# Mutating a minibinder against a PadR family regulator

The target is a PadR family transcriptional regulator from Bacillota.

Target sequence: MARDQFQTLTEPMYFTLLALGEVRNGAEITSWVEEITKGRIKLAPGTLYALLAQFLENDLIKRVEVEKKGKHYVITEEGRDLLDEEVRRLRLLLSNYDKYFTN

Starting binder sequence: QITVRVIPRGGTYRVIIRDPNGNVLDDIVVELPGFDLPDRENPDPRPKFEALDRLLGAAMRQGNDDAIDRLFEAVKIVARYV

Predicted starting complex, target first:
């Protein structure tokens, strides 16, 4: 179940979880997020590992051992459900903006 | 406010984490061969994660899993005081 601390996601949380739709280590997460956001989001190492610790503690991601490449991470079913809930929230926000604020 | 101090000794780095009262929460040693942390890139201990960013970044670039594991533990401790 989603916890109160995850009712909305910051962009670093969102993009880190999104990156972990595939198995990645910390360096790969940082590179992917920077690339997909065109440099707007650059995850400092301490920030990244604080997020990973929080996500591990709440079972949103899990560790995966990758042969000779060290510790990697991947999103869990719980983490995917949380990300889906956030996407629904964001779509509602966009819909409200389109309906009540444009034009 | 929690503090993090990094004490370089060549390729070895001592990392000391203290609570707001000055009590030592953790005192670890991290080996990062071939990495040199200049004095001006060893920031004021008040910025909690900045003291760790250079070490952790170096460990990540090296693929140094042991250093990553030790620094990850330090991050977990610091994160509990945020």
């Amino acid at each position: 179940m989603a916890r109160d601390q995850f009712q909305t996601l910051t962009e670093p949380m969102y993009f880190t979880l999104l990156a972990l739709g595939e198995v990645r280590n910390g360096a790969e997460i940082t590179s992917w997020v920077e690339e997909i956001t065109k440099g707007r989001i650059k995850l400092a190492p301490g920030t990244l590992y604080a997020l990973l610790a929080q996500f591990l503690e709440n079972d949103l991601i899990k560790r995966v051992e990758v042969e000779k490449k060290g510790k990697h991470y991947v999103i869990t079913e719980e983490g995917r459900d949380l990300l889906d809930e956030e996407v629904r929230r964001l779509r509602l926000l966009l819909s409200n903006y389109d309906k009540y604020f444009t034009n | 406010q929690i503090t993090v101090r990094v004490i370089p000794r060549g390729g070895t780095y001592r990392v000391i984490i203290r609570d707001p009262n000055g009590n030592v929460l953790d005192d670890i040693v991290v080996e990062l061969p071939g990495f040199d942390l200049p004095d001006r890139e060893n920031p004021d201990p008040r910025p909690k994660f900045e003291a760790l960013d250079r070490l952790l970044g170096a460990a990540m670039r090296q693929g140094n899993d042991d250093a990553i594991d030790r620094l990850f533990e330090a991050v977990k401790i610091v994160a509990r005081y945020v």

Every structure and outcome here comes from computational prediction, and none reflects a measured affinity.

## 1. D53->R and K76->F

The first candidate pairs the binder mutations D53->R and K76->F, and the modelled interaction gets much weaker. In the starting design, D53 in helix 1 rests against target P45 and hydrogen-bonds to the backbone of target G46. Binder K76, in helix 2, lies near the like charge of target R63.

The candidate cannot be placed reliably on the target, so its contacts are unknown. Losing the aspartate may outweigh any relief of charge repulsion, but the two effects cannot be separated. The starting sequence remains the working design.

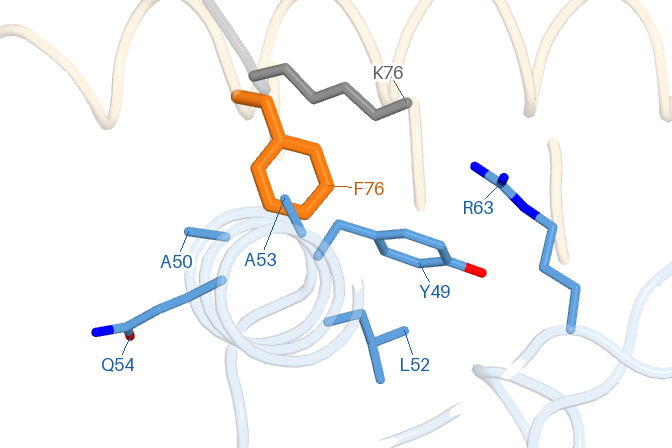
K76->F is overlaid on the earlier pose near target Y49, A53 and R63, with the old side chain gray, the new one orange and target residues blue. Dashes in these pictures mark polar contacts in a single prediction; the discussion ignores those that don't recur across predictions.

## 2. I68->L

With I68->L in helix 2, the modelled interaction weakens. Both side chains lie against target Y49, so the contact partner does not explain the loss. Isoleucine branches closer to the backbone than leucine, and that shape may fit the tyrosine ring better. I68 stays.

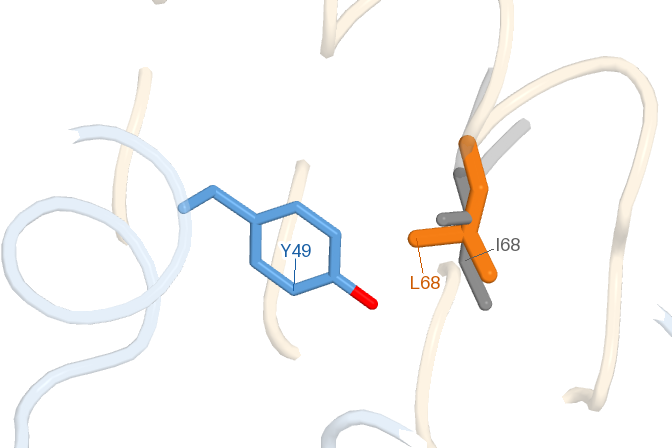
I68->L is shown beside target Y49.

## 3. G57->M

G57->M in helix 1 leaves the modelled interaction essentially unchanged. Glycine only grazes target P45, whereas methionine settles against it. An added nonpolar contact does not necessarily bring a predicted gain, and the working design keeps G57.

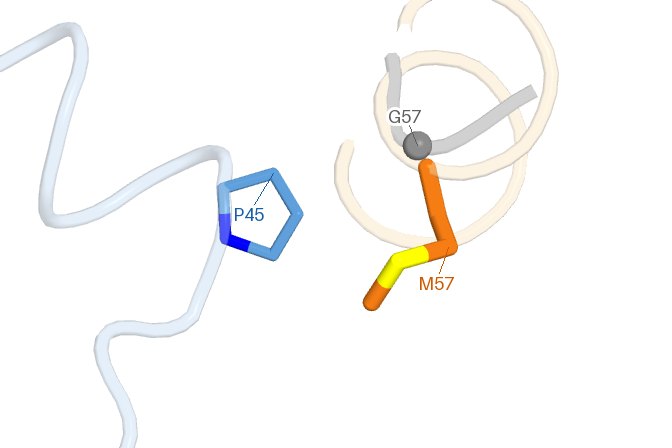
G57->M is shown with target P45.

## 4. D53->E and D65->E

Combining D53->E with D65->E weakens the modelled interaction sharply. In the working design, D53 meets target P45 and G46, while D65 in helix 2 just brushes target G70 and K71. The candidate has no dependable bound arrangement and is dropped.

Both mutations keep the negative charge and add one methylene group. This suggests that reach and geometry matter at one or both positions, beyond charge alone.

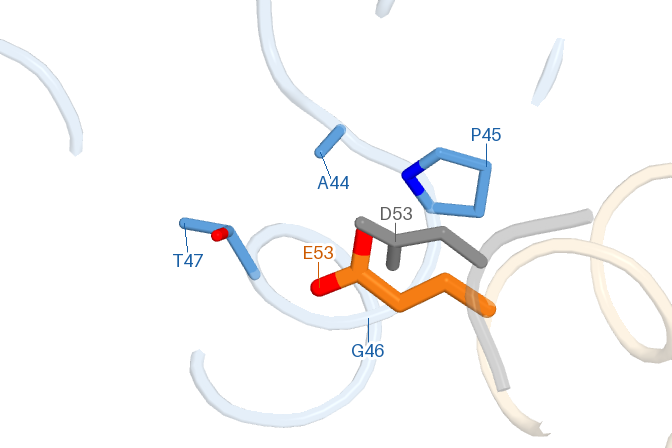
D53->E is shown with target A44, P45, G46 and T47.

## 5. M60->V and I68->V

The modelled interaction is far weaker after M60->V and I68->V. Binder M60, in helix 1, spans target G26, A27, P45 and Y49, and binder I68 also leans on that tyrosine. Valine is shorter than either and may leave this surface poorly covered, though the prediction is too uncertain to show where it sits. Neither mutation is kept.

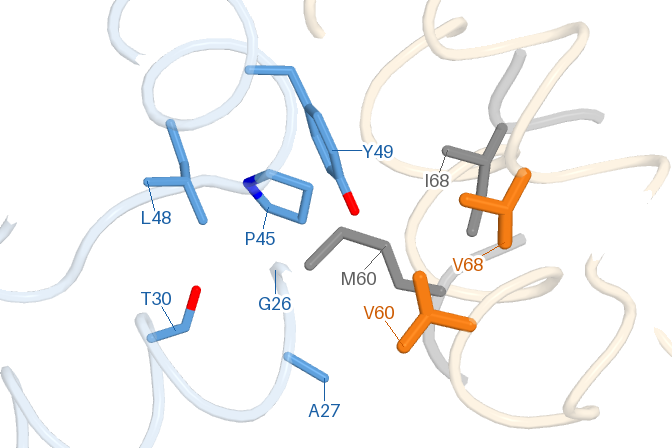
M60->V and I68->V appear with target residues including G26, A27, P45 and Y49.

## 6. F49->L and L56->Q

Two helix 1 mutations, F49->L and L56->Q, make the modelled interaction much weaker. Beforehand, binder F49 contacts target G46 and A50, and binder L56 contacts target P45 and Y49. Afterwards, no trustworthy placement emerges. Removing an aromatic ring or putting a polar amide into a nonpolar contact could each be costly. The working design is unchanged.

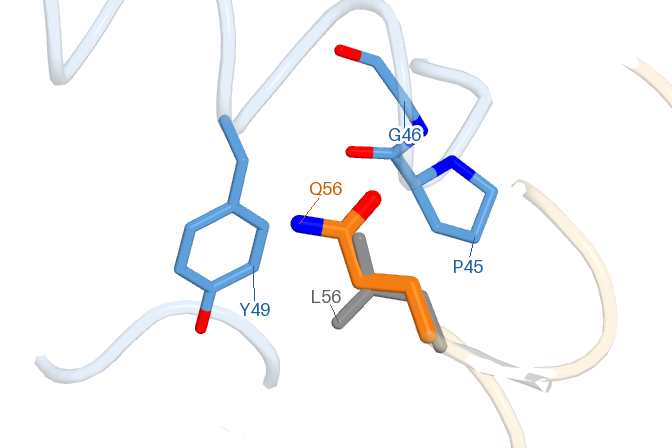
L56->Q is superimposed on the earlier pose, with target P45, G46 and Y49.

## 7. G57->A and V75->W

With G57->A and V75->W, the modelled interaction gets stronger. Binder A57 touches target P45 as lightly as glycine does. In helix 2, V75 lies against target Y49 and A50, whereas W75 covers target G46 and A50. Such small target residues plausibly leave room for a broad indole ring, and alanine may steady helix 1, but neither mutation is tested alone.

Contacts also shift elsewhere. Binder D65 now sits against target G70 and K71 and hydrogen-bonds to the K71 backbone. Binder L56 loses target Y49, binder F72 loses target A53, and binder K76 is no longer close to target R63. Both mutations enter the working design.

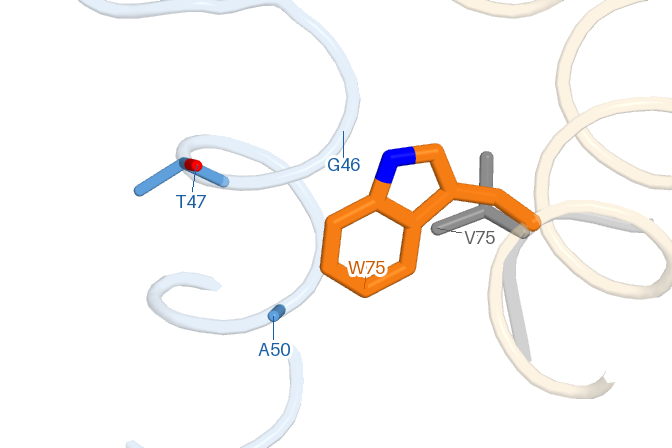
V75->W is shown near target G46, T47 and A50, with the old binder overlaid on the new pose.

## 8. D65->F and W75->V

D65->F together with W75->V greatly weakens the modelled interaction. The binder gives up the tryptophan over target G46 and A50 and the aspartate beside target G70 and K71, and its position becomes uncertain.

The starting design has a defined interface with V75, which hints that D65->F adds to the damage, perhaps because a phenyl ring cannot replace the hydrogen bond to the target backbone. D65 and W75 are retained.

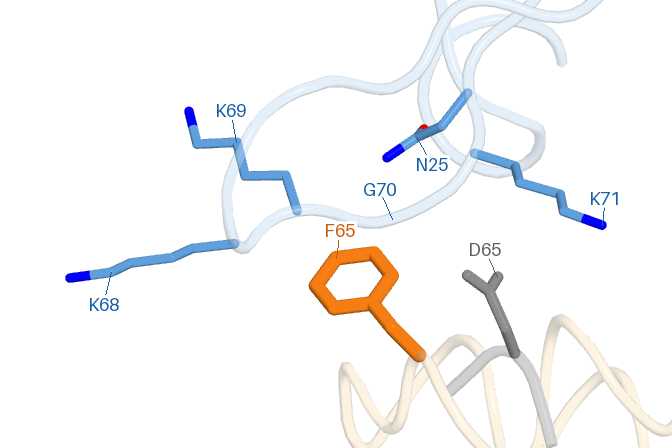
D65->F is shown with target N25 and K68 through K71.

## 9. D53->V

D53->V alone makes the modelled interaction far weaker. Aspartate contacts target P45 and hydrogen-bonds to the backbone of target G46, while the valine candidate finds no convincing placement.

These target residues lie at the start of a helix, where backbone NH groups often lack partners and welcome a carboxylate. Valine's side chain cannot accept a hydrogen bond, which is a likely reason for the loss. This single mutation isolates the importance of D53, which stays.

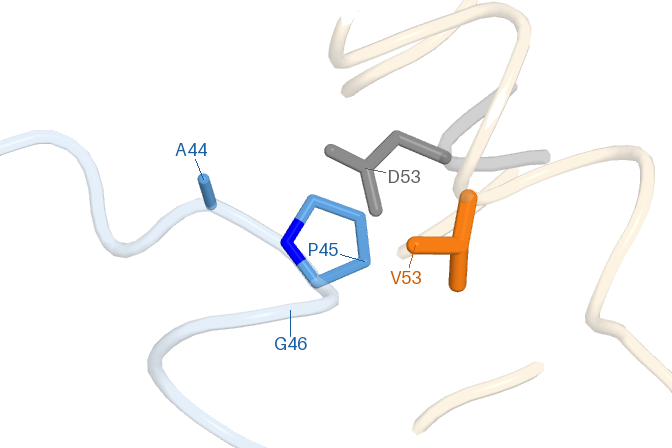
D53->V is shown beside target A44, P45 and G46.

## 10. D53->T and I68->Q

A much weaker modelled interaction follows D53->T and I68->Q, and the candidate is set aside. Its new contacts cannot be read reliably. Threonine can hydrogen-bond but lacks the charge and reach that aspartate offers target G46, and glutamine brings a polar group to the position facing target Y49. Either could be responsible.

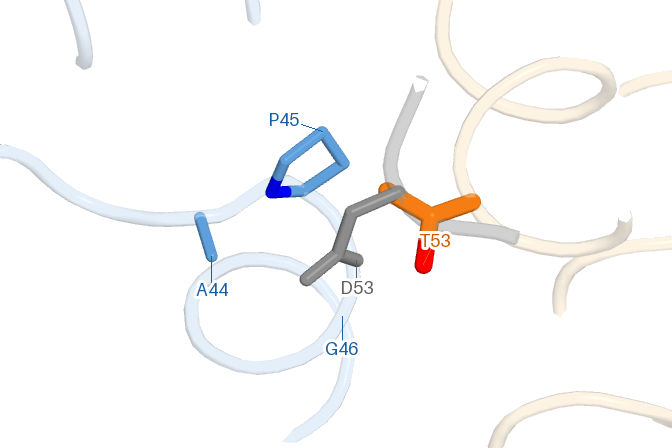
D53->T appears with target A44, P45 and G46.

## 11. F72->Y

The modelled interaction gets weaker with F72->Y in helix 2. Both rings rest on target Y49 and A50, so the contacts offer no direct explanation. The added hydroxyl gains no hydrogen bond to the target and may be costly to shield from water. The working design keeps F72.

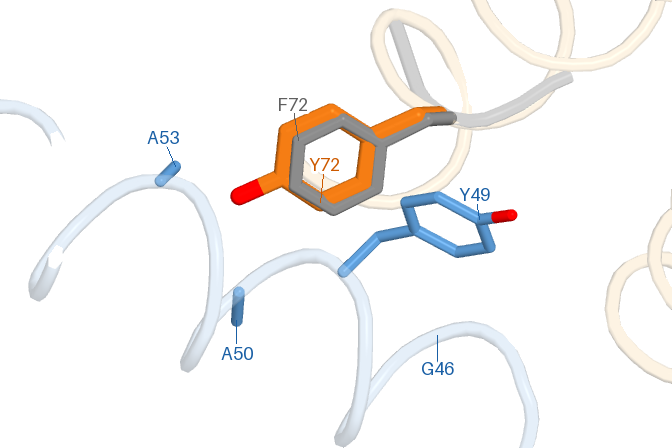
F72->Y is shown with target G46, Y49, A50 and A53.

## 12. Q62->E

Q62->E in helix 1 weakens the modelled interaction. Glutamine and glutamate each make only marginal contact with target K69, and the new negative charge forms no salt bridge with it. These contacts do not account for the loss. Q62 is retained.

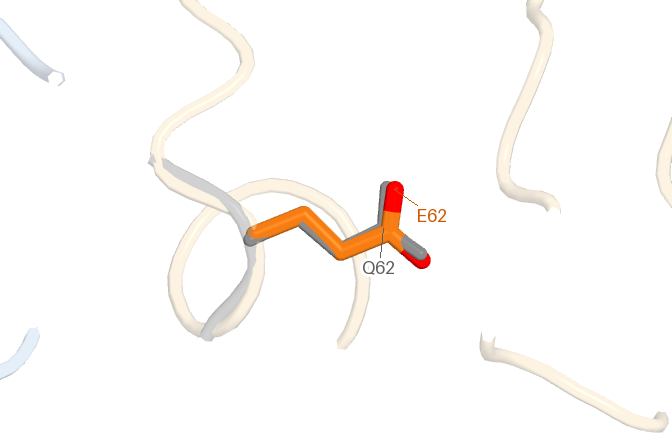
Q62->E is shown with no target residue close enough to draw.

## 13. G63->F and F72->L

When G63->F accompanies F72->L, the modelled interaction becomes much weaker. Binder G63, in the loop between the helices, skims target K69 and G70, while binder F72 covers target Y49 and A50. The candidate lacks a well-defined position on the target. A bulky residue may distort the turn, or leucine may cover too little of the ring's footprint. Both mutations are discarded.

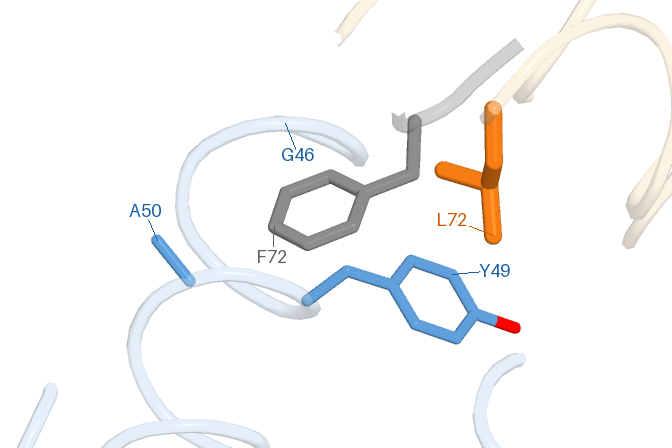
F72->L is shown beside target G46, Y49 and A50.

## 14. D53->F and I68->F

D53->F and I68->F yield a far weaker modelled interaction. Phenylalanine's side chain cannot reproduce the hydrogen bond from binder D53 to target G46, and at binder position 68 it may crowd target Y49. Without a credible model of the complex, both explanations remain inferences. The working design stands.

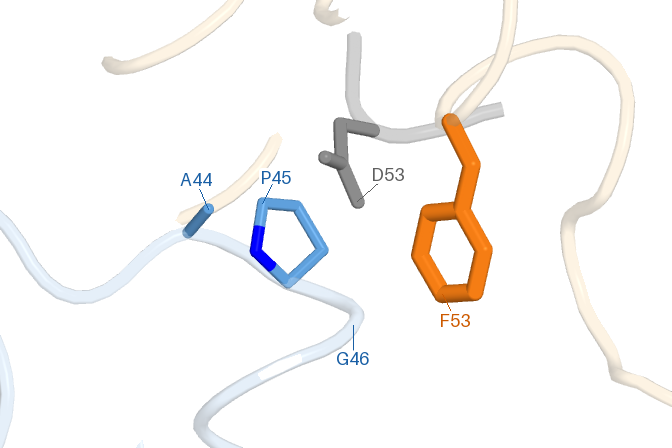
D53->F is shown with target A44, P45 and G46.

## 15. F35->A

F35->A, in a binder loop, strengthens the modelled interaction. Neither residue makes a persistent contact with the target, so direct contacts do not explain the gain. An indirect effect on the binder's predicted fold is possible. A35 joins A57 and W75 in the working design.

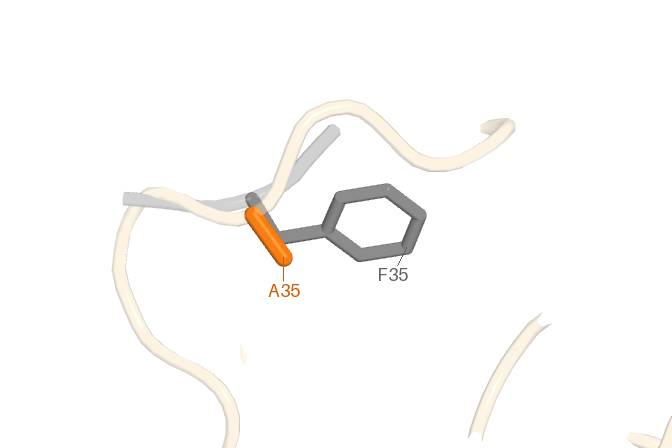
F35->A is shown with no target residue near enough to include.

## 16. Q62->E

Q62->E is now made in the design carrying A35, and the modelled interaction again gets weaker. As before, either side chain only brushes target K69. The cause remains unclear, but the preference for glutamine holds in both backgrounds, and Q62 stays.

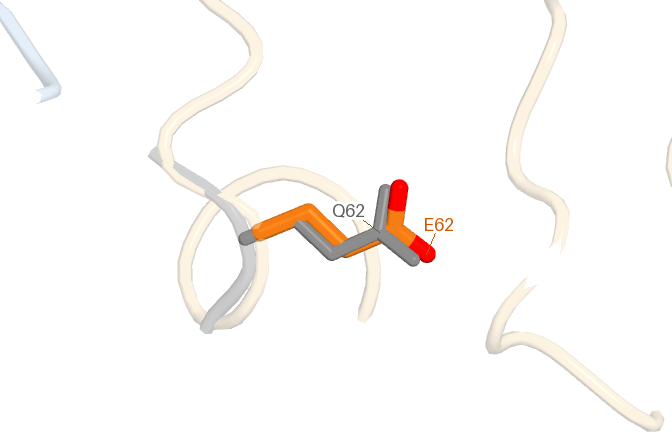
Q62->E appears with no target residue within drawing distance.

## 17. L25->I and P47->E

The modelled interaction grows stronger with L25->I in strand 3 and P47->E in a loop. Neither binder position holds a lasting contact with the target, before or after. Isoleucine generally suits strands, and replacing proline frees the backbone, so the benefit may arise within the binder. Their separate contributions are unknown, and both are carried forward.

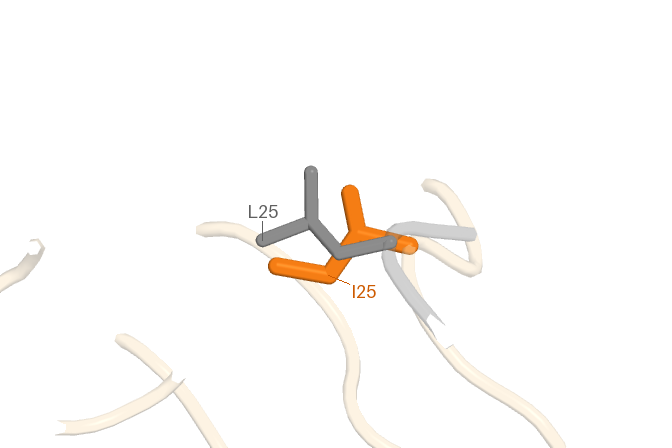
L25->I is shown with no target residue close enough to appear.

## 18. D53->E and F72->P

Pairing D53->E with F72->P makes the modelled interaction much weaker, and neither is adopted. The prediction no longer settles on a bound arrangement. Glutamate may misplace the carboxylate that meets target G46. Proline removes the ring lying on target Y49 and A50 and, lacking a backbone NH, may also disrupt helix 2.

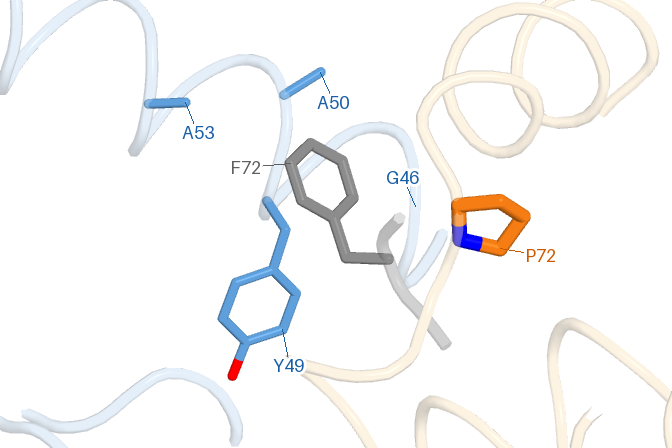
F72->P is overlaid on the earlier pose, with target G46, Y49, A50 and A53.

## 19. L56->Q and I68->F

After L56->Q and I68->F, the modelled interaction is far weaker. In the working design, L56 lies against target P45 and I68 against target Y49, but the candidate's contacts cannot be assigned. Added polarity at the first position or added bulk at the second may spoil the fit. Neither mutation is tested alone, and neither is kept.

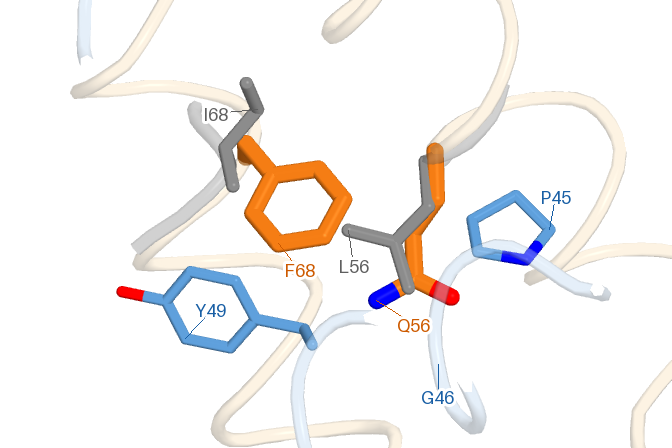
L56->Q and I68->F are shown with target P45, G46 and Y49.

## The resulting design

The best design overall is candidate 17, which carries L25->I, F35->A, P47->E, G57->A and V75->W. Its modelled interaction is much stronger than that of the starting design, and its interface is predicted with confidence.

Final binder sequence: QITVRVIPRGGTYRVIIRDPNGNVIDDIVVELPGADLPDRENPDPREKFEALDRLLAAAMRQGNDDAIDRLFEAWKIVARYV

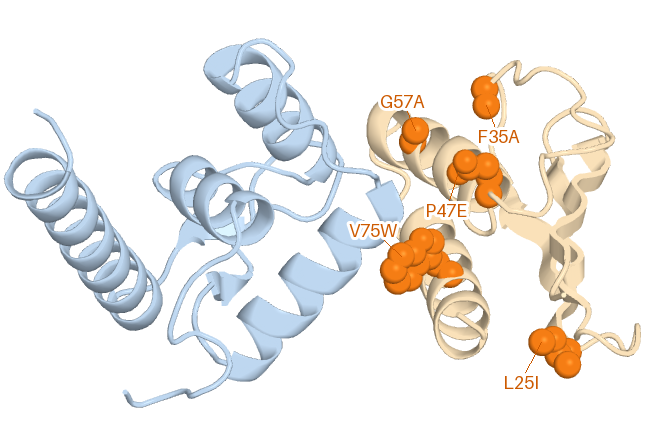
The whole final complex is shown with the target pale blue, the binder pale orange and the side chains that differ from the start as orange spheres.

## What this target wants from a binder

The predictions favor two helices that lay nonpolar side chains over target P45, G46, Y49 and A50. From helix 1, L56 meets target P45, and the long M60 reaches across target G26, A27, P45 and Y49. From helix 2, I68 meets target Y49, F72 covers target Y49 and A50, and W75 covers target G46 and A50. Single mutations support isoleucine over leucine at 68 and phenylalanine over tyrosine at 72, while the evidence for L56, M60 and W75 comes from paired changes.

Polar contacts border this patch. The clearest predicted preference is for aspartate at binder position 53, hydrogen-bonded to the backbone of target G46, since every candidate that replaces it fares much worse. At the nearby target loop, binder G63 makes a backbone-to-backbone hydrogen bond with target G70, binder D65 bonds to the backbone of target K71, and binder D69 forms a salt bridge with that lysine.

Changes away from the interface can also help the modelled interaction, for reasons the contacts do not reveal. The predictions argue against replacing D53 or putting glutamate at 62. With less certainty about the individual mutations, they also disfavor bulky rings at binder positions 63, 65 and 68, proline within helix 2, and shorter or more polar side chains on the nonpolar face.